# Side-chain substitutions at a nanobody–thioredoxin interface

Target, a thioredoxin from Endozoicomonadaceae: MSVIELNDYDHFKNIKSQSDWVLLDFWASWCGPCKMMLPILDKVSEAYIGTVTTIKANVDELQPLASEFNIRGVPTLILLHKGNMVDQLVGAHPEKAVHQWLSQHIF

Starting nanobody: QVQLQESGGGLVQPGGSLRLSCSASGSIFRLLDLGWYRQALGKQRELVANITSGGIIDYIDSVKGRFTISRDNAKNMVYLQMNSLKPEDTAVYFCNAHIRAGPGSGLWYYYWGQGTQVTVSS

Co-folded model of the target and the binder:
Amino acid sequence: MSVIELNDYDHFKNIKSQSDWVLLDFWASWCGPCKMMLPILDKVSEAYIGTVTTIKANVDELQPLASEFNIRGVPTLILLHKGNMVDQLVGAHPEKAVHQWLSQHIF
Amino acid sequence: QVQLQESGGGLVQPGGSLRLSCSASGSIFRLLDLGWYRQALGKQRELVANITSGGIIDYIDSVKGRFTISRDNAKNMVYLQMNSLKPEDTAVYFCNAHIRAGPGSGLWYYYWGQGTQVTVSS
């Protein structure tokens, strides 16, 4: 499984310190569009193995992390580079749009 | 912008009852899905009960038959009646609201209250 589900804030800190690029998905179990994004994130995670570490955070369980990034809605993707927020993608998007969005930052 | 404020927490003996209240600001209350979550010390926040804008209610198994969620759209209030309280119900209880940004939208907004402490002494 290439998408890592965050357990707590310390888990996030460890991943952030070990990875140059982090794709962080904020989601919730009551959010239908979030569930539609799951297979897209699986494919994106597999396509970027070795380059981007893909993680997901449940906003109901990890409120301090969601607050740190000022998350007000789900799904929201956050792209981090060397621990710094580079960009965000708000709302559900098709797989092609997610790939395009990532590639414009990584290349 | 929705702002949520809980009240009604406190200290109660096992077997006792409490009623939590949550007021919501703003004009969109009837459109909100509303819920109560709880977070025990050292644990993740967990859903307790929710009530949709359409009136559909759901509970976690451990509170079924003991807790009742209700809403009053005229007063912008959501309630949690908590009966037969147990020490394991001790937690900070949070009011939650969420709403789809628009018809067919792929985005949901959510809001949290500040929380109210419920302590069931053993």

The site consists mainly of target loops around Trp30, beside the active-site cysteines. The binder's third complementarity-determining loop (CDR3) lies along target Ile71–Val74 and reaches Val90–Ala92, while its framework meets target Asn7, Asp60, Glu61 and Gln63. Numbering is sequential along each chain and follows no antibody scheme.

All structures and changes in binding described here are computed, not measured. Each step alters the best binder so far, the incumbent.

## 1. Ser105Thr/Tyr110Arg

Binder Ser105 grazes target Pro33. Binder Tyr110 rests against target Trp30, Val59, Ile71, Arg72 and Gly73, hydrogen-bonding through its hydroxyl to the Ile71 backbone and through its main chain to that of Arg72.

Following Ser105Thr/Tyr110Arg, the complex is predicted to be far less stable, and the starting design stays. No reliable pose emerges. A flexible, charged arginine probably replaces the ring poorly on this partly nonpolar surface.

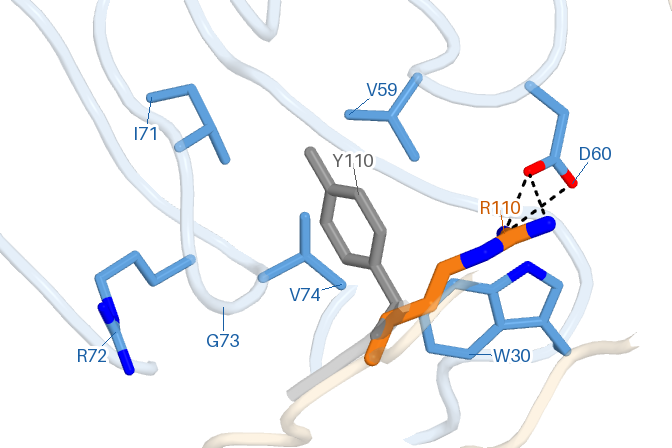
Tyr110Arg, with the old side chain gray, the new one orange, and target residues including Trp30, Val59 and Ile71 blue. Here and below, any dashes link polar atoms that lie close in one sampled model; a bond that most other predictions lack is treated as absent in the text.

## 2. Tyr109Pro/Tyr110Thr

Binder Tyr109 only brushes target Arg72 and Gly73, whereas Tyr110 is closely engaged. Predicted affinity goes sharply down, and the pair is discarded. The variant cannot be placed with confidence. Threonine likely lacks the tyrosine's reach, and proline may distort the backbone that pairs with the target.

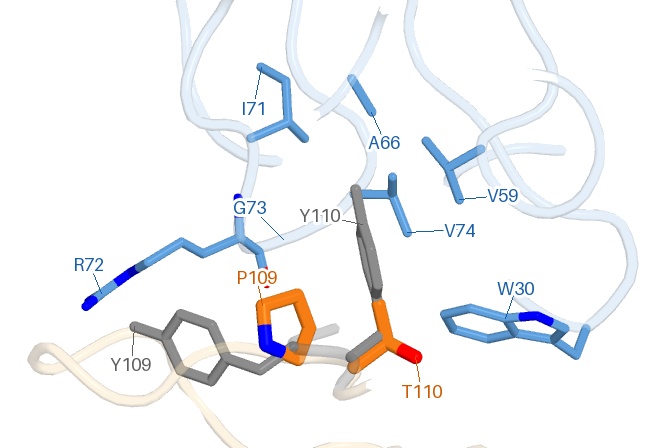
Tyr109Pro/Tyr110Thr superimposed on the incumbent's pose, near target Trp30, Ile71 and Arg72.

## 3. His98Arg/Tyr109Asp

Binder His98 lies against target Trp30, and Tyr109 sits at the interface's edge. The variant is expected to lose much affinity and is not kept. Its binding geometry is uncertain. Aspartate may remove aromatic support within CDR3, although the two effects cannot be separated here.

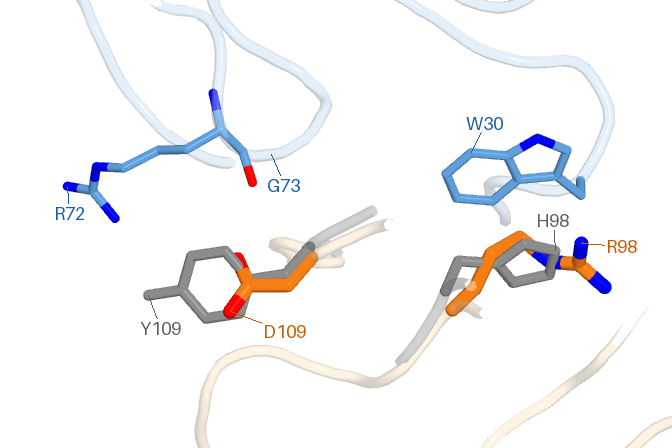
His98Arg/Tyr109Asp with target Trp30, Arg72 and Gly73.

## 4. Leu107Phe/Tyr110Lys

Binder Leu107 covers target Gly73, Val74, Val90 and Gly91, while Tyr110 bonds to target Ile71. Following these substitutions, the modelled complex is far less stable, so the incumbent stands. No dependable contacts can be assigned. Phenylalanine may fit the leucine's patch badly, and lysine offers neither ring nor hydroxyl.

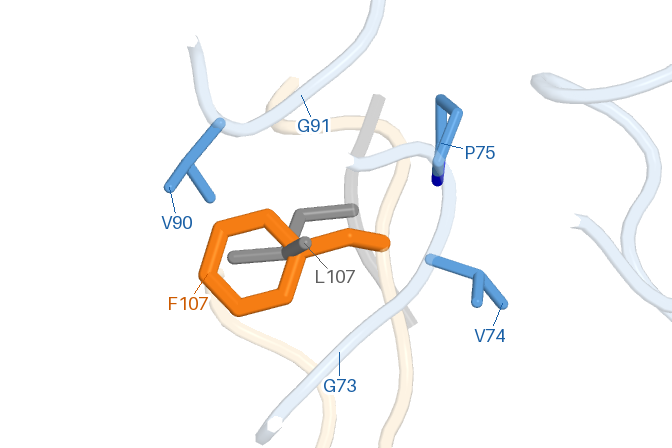
Leu107Phe beside target Gly73, Val74, Val90 and Gly91.

## 5. Tyr109Asn/Tyr110Gln

Both binder tyrosines along target Arg72 and Gly73 become amides. Computed affinity drops steeply, and neither substitution is retained. No convincing pose is found. Amides can still form hydrogen bonds, which suggests that polarity alone cannot replace the aromatic surface.

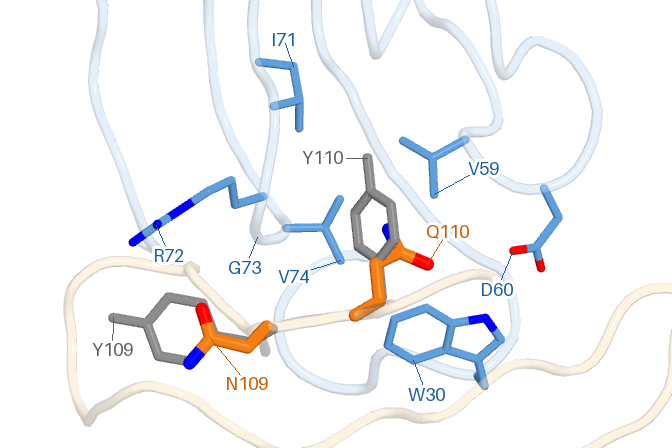
Tyr109Asn/Tyr110Gln overlaid on the incumbent's pose, with target Trp30, Ile71 and Arg72.

## 6. Tyr109Gln/Tyr110Lys

The same binder pair changes, including the ring that meets target Trp30 and Val59. This variant is predicted to bind far more weakly and is set aside. Its placement is unresolved. Lysine's charge may be unwelcome among nonpolar groups and near target Arg72.

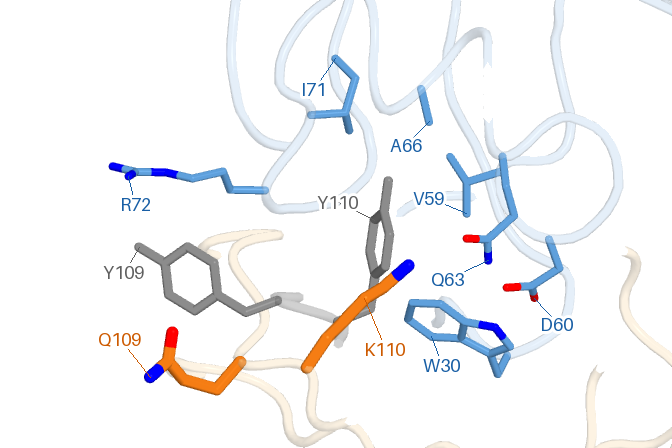
Tyr109Gln/Tyr110Lys near target Trp30, Val59, Asp60 and Arg72.

## 7. Gly106Phe/Leu107Gly

Binder Gly106 shares a backbone hydrogen bond with target Ala92, and Leu107 contacts target Val74 and Val90. With both replaced, the predicted complex is much less stable, leaving the incumbent unchanged. There is no trustworthy pose. Removing leucine plausibly uncovers the hydrophobic patch, while phenylalanine may restrict a conformation that glycine allows.

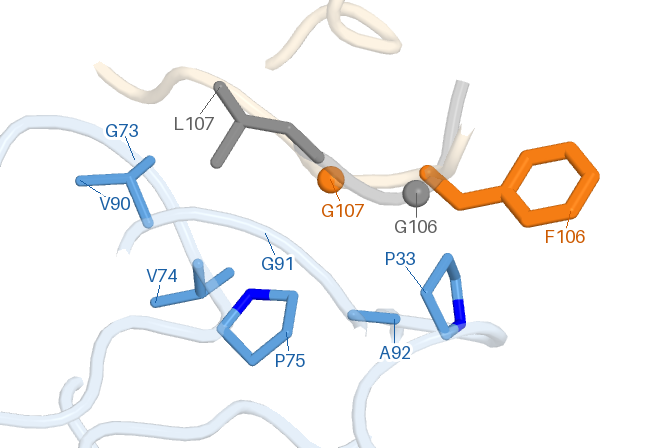
Gly106Phe/Leu107Gly with target Val74, Val90 and Ala92.

## 8. His98Val/Trp108Phe

Binder His98 and Trp108 both touch target Trp30. Trp108 also meets target Cys31 and Pro33 and pairs its backbone with that of Val74. Predicted affinity is down by a wide margin, and the variant is dropped. Its contacts are uncertain, but the smaller side chains may cover the active-site loop less fully.

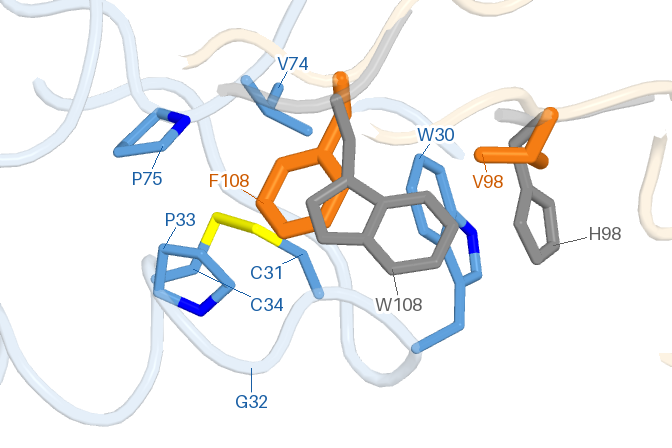
His98Val/Trp108Phe laid over the incumbent's pose, beside target Trp30, Cys31 and Pro33.

## 9. Tyr109Phe/Tyr110Val

The binder's peripheral Tyr109 loses its hydroxyl, and Tyr110, against target Val59 and Ile71, becomes small and branched. The variant is expected to lose substantial affinity, so the starting design remains. No pose is well supported. Hydrophobicity alone seems insufficient at position 110, though the accompanying substitution may contribute.

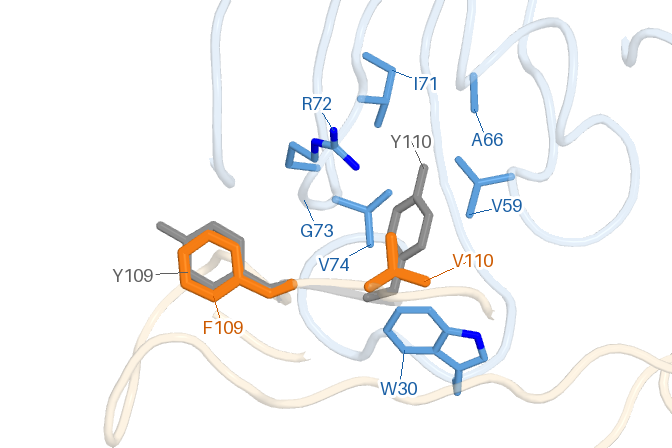
Tyr109Phe/Tyr110Val near target Trp30, Val59 and Ile71.

## 10. Arg30Ser/Gly104Asn

Neither binder Arg30, in CDR1, nor binder Gly104, in CDR3, touches the target consistently. Following Arg30Ser/Gly104Asn, the complex is predicted to be more stable, and this variant becomes the incumbent.

The new residues also lack persistent target contacts, so the interface does not explain the gain. Altered charge or loop conformation could be responsible, and neither substitution can be credited alone.

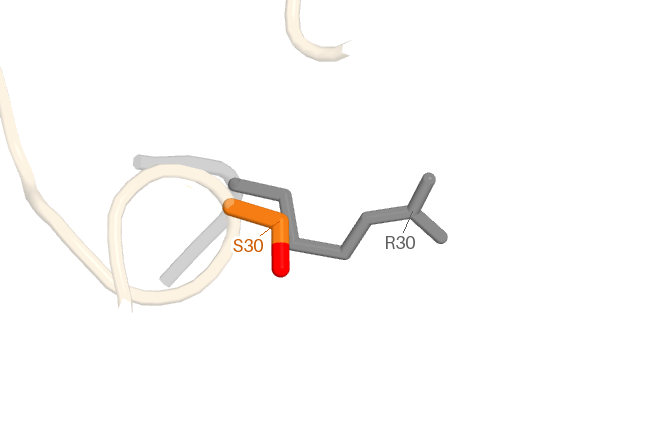
Binder Arg30Ser, with no target residue near enough to be drawn.

## 11. His98Met/Trp108Leu

Two binder rings adjoining target Trp30 give way to nonaromatic side chains. Modelled affinity falls far below that of the new incumbent, which is retained. The binder has no reliable placement. As in step 8, losing the broad indole against target Trp30 and Pro33 is a plausible cause, but position 98 changes both times.

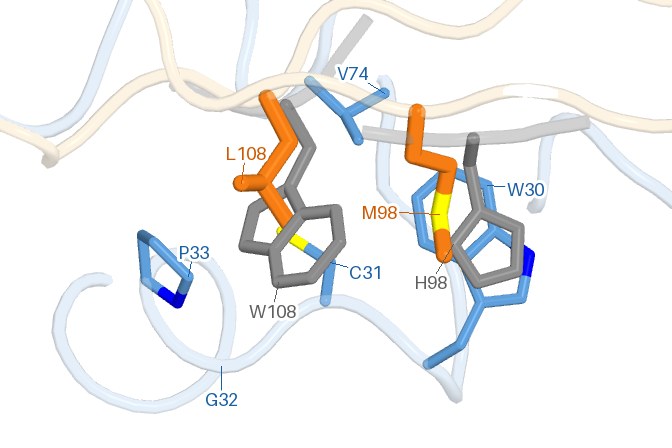
His98Met/Trp108Leu with target Trp30, Cys31 and Pro33.

## 12. Leu107Ile/Tyr110Phe

Binder Leu107 spans target Gly73, Val74, Val90 and Gly91. Binder Tyr110 makes its original contacts and, in this incumbent, also reaches target Val74. The variant is predicted to lose a great deal of affinity and is not adopted.

Phe110 preserves the ring contacts and the backbone bond to target Arg72, but has no hydroxyl for Ile71. Ile107 keeps only target Gly73 and Val90, while binder Tyr109 settles against Gly73. The missing hydrogen bond, the reduced packing at 107, or both may account for the loss.

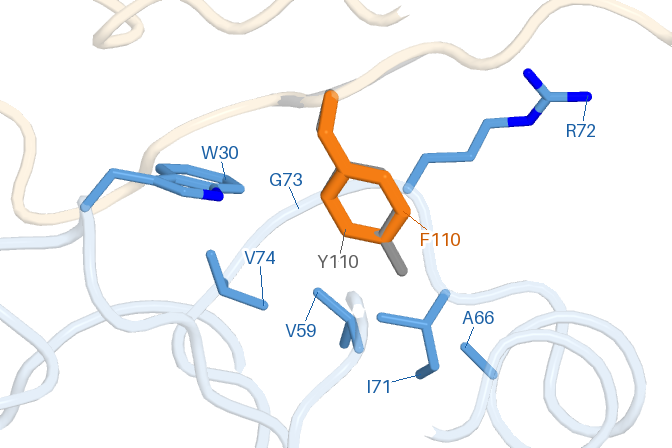
Tyr110Phe among target Trp30, Val59, Ile71 and Arg72.

## 13. His98Arg/Arg100Pro

Binder His98 rests on target Trp30, whereas binder Arg100 has no lasting target contact. After these substitutions, the computed complex is more stable, and both are carried forward alongside Ser30 and Asn104.

Arg98 still lies against target Trp30 and Pro100 makes no steady contact, so no new partner explains the gain. Arginine's flat guanidinium group can interact favorably with an indole, and proline may stiffen CDR3. His98Arg also appears in step 3, suggesting that the loss there reflects Tyr109Asp or the different background.

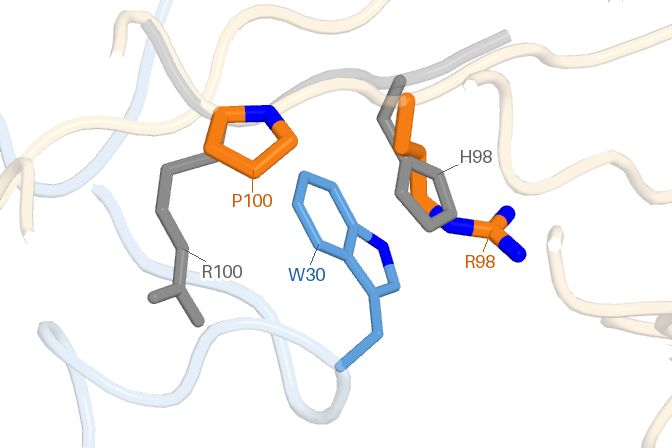
His98Arg/Arg100Pro with target Trp30.

## 14. Gly106Ala/Tyr110Arg

Binder Gly106 bonds to target Ala92, and Tyr110 to target Ile71 and Arg72. Predicted affinity is sharply down, and the step 13 design stays. No credible pose results. Arginine is again a likely misfit at 110, while alanine's contribution is unknown.

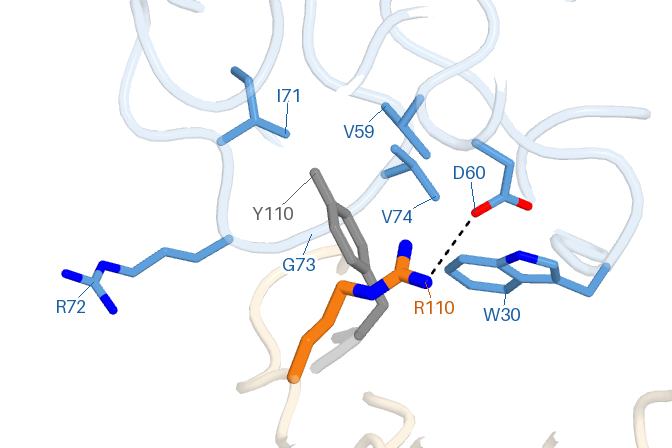
Tyr110Arg near target Trp30, Asp60 and Ile71.

## 15. Arg98Asn/Tyr110Arg

Both original binder residues contact target Trp30. The variant is expected to bind much more weakly and is discarded. Its orientation is uncertain, but a short amide and a flexible cation probably cover that tryptophan and its surroundings less well.

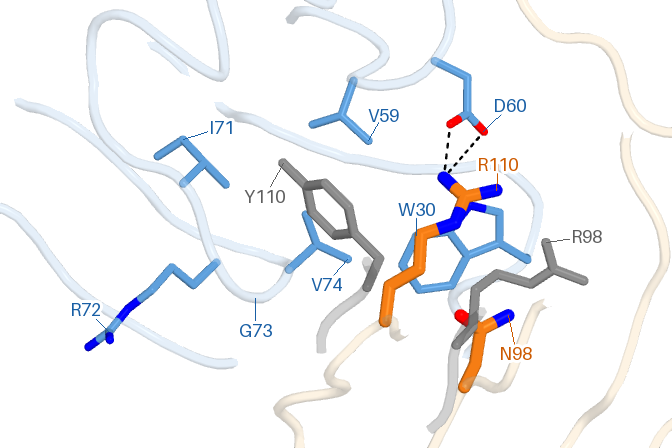
Arg98Asn/Tyr110Arg with target Trp30, Val59 and Arg72.

## 16. Arg98Ile/Tyr110Ser

The same two binder neighbors of target Trp30 are both shortened. Following this change, the modelled complex is far less stable, and the incumbent holds. No pose can be trusted. Serine retains a hydroxyl but is presumably too short to deliver it to target Ile71.

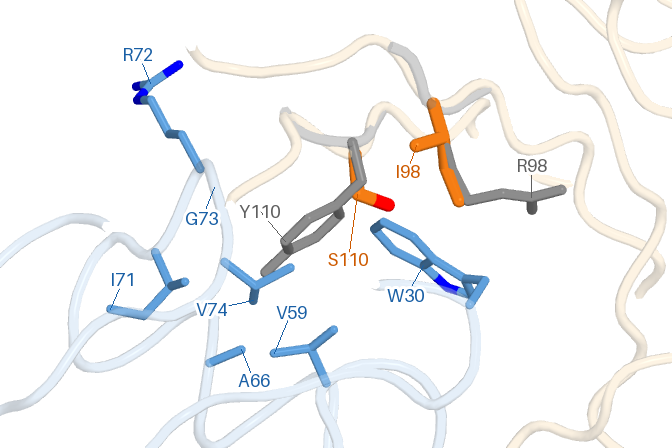
Arg98Ile/Tyr110Ser superimposed on the incumbent's pose, near target Trp30, Val59 and Ile71.

## 17. Arg98Lys/Leu107Ile

Binder Arg98 contacts target Trp30, and Leu107 covers the patch around target Val74 and Gly91. Predicted affinity goes down, though less severely than in the other losses, and the pair is not kept.

Lys98 still meets target Trp30, Ile107 loses target Gly91, and binder Tyr109 gains packing against target Gly73. Isoleucine's branching may fit less well, or lysine may be a poorer partner for the indole. The larger loss in step 12 hints that the Tyr110 hydroxyl matters, although the backgrounds differ.

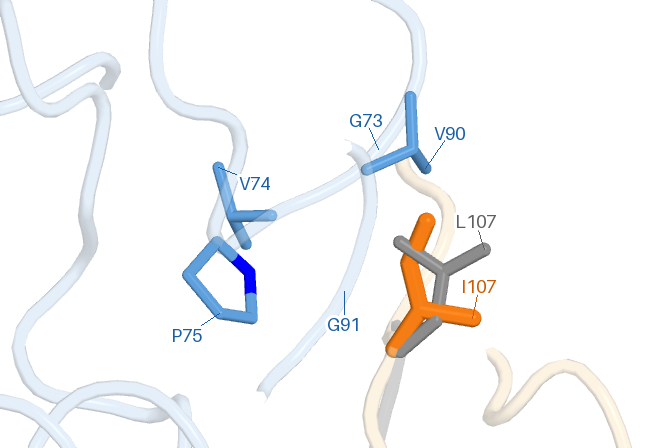
Leu107Ile beside target Gly73, Val74, Val90 and Gly91.

## The resulting design and the target's preferences

The best design overall, from step 13: QVQLQESGGGLVQPGGSLRLSCSASGSIFSLLDLGWYRQALGKQRELVANITSGGIIDYIDSVKGRFTISRDNAKNMVYLQMNSLKPEDTAVYFCNARIPAGPNSGLWYYYWGQGTQVTVSS

It carries Arg30Ser/His98Arg/Arg100Pro/Gly104Asn and is predicted to bind far better than the starting nanobody, with moderate confidence in the modelled interface.

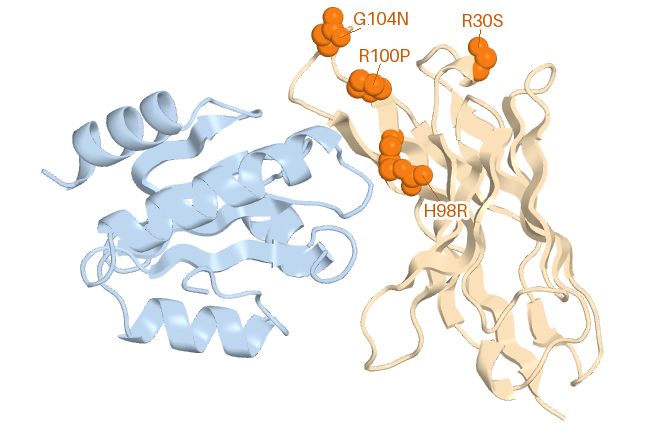
The whole final complex, with the target pale blue, the binder pale orange and the substituted side chains as orange spheres.

The predictions favor preserving the binder's CDR3 core. Gly106 supplies a backbone bond to target Ala92, Leu107 a nonpolar side chain for target Val74 and Val90, and Trp108 a broad ring against target Trp30 and Pro33. Tyr110 combines aromatic packing with a hydroxyl that reaches the target's Ile71 backbone. Binder framework residues Tyr37, Gln44 and Arg45 add contacts with target Asp60, Asn7 and Gln63, respectively, but no alternatives are tested there.

Every variant that alters the core or Tyr109 has weaker predicted binding, although paired substitutions leave individual contributions uncertain. The predictions thus argue against charged, small or hydroxyl-free residues at 110, smaller side chains at 108, and reshaping positions 106 and 107. They favor an intact Gly106–Tyr110 segment, accompanied by arginine at 98 together with proline at 100, and serine at 30 together with asparagine at 104.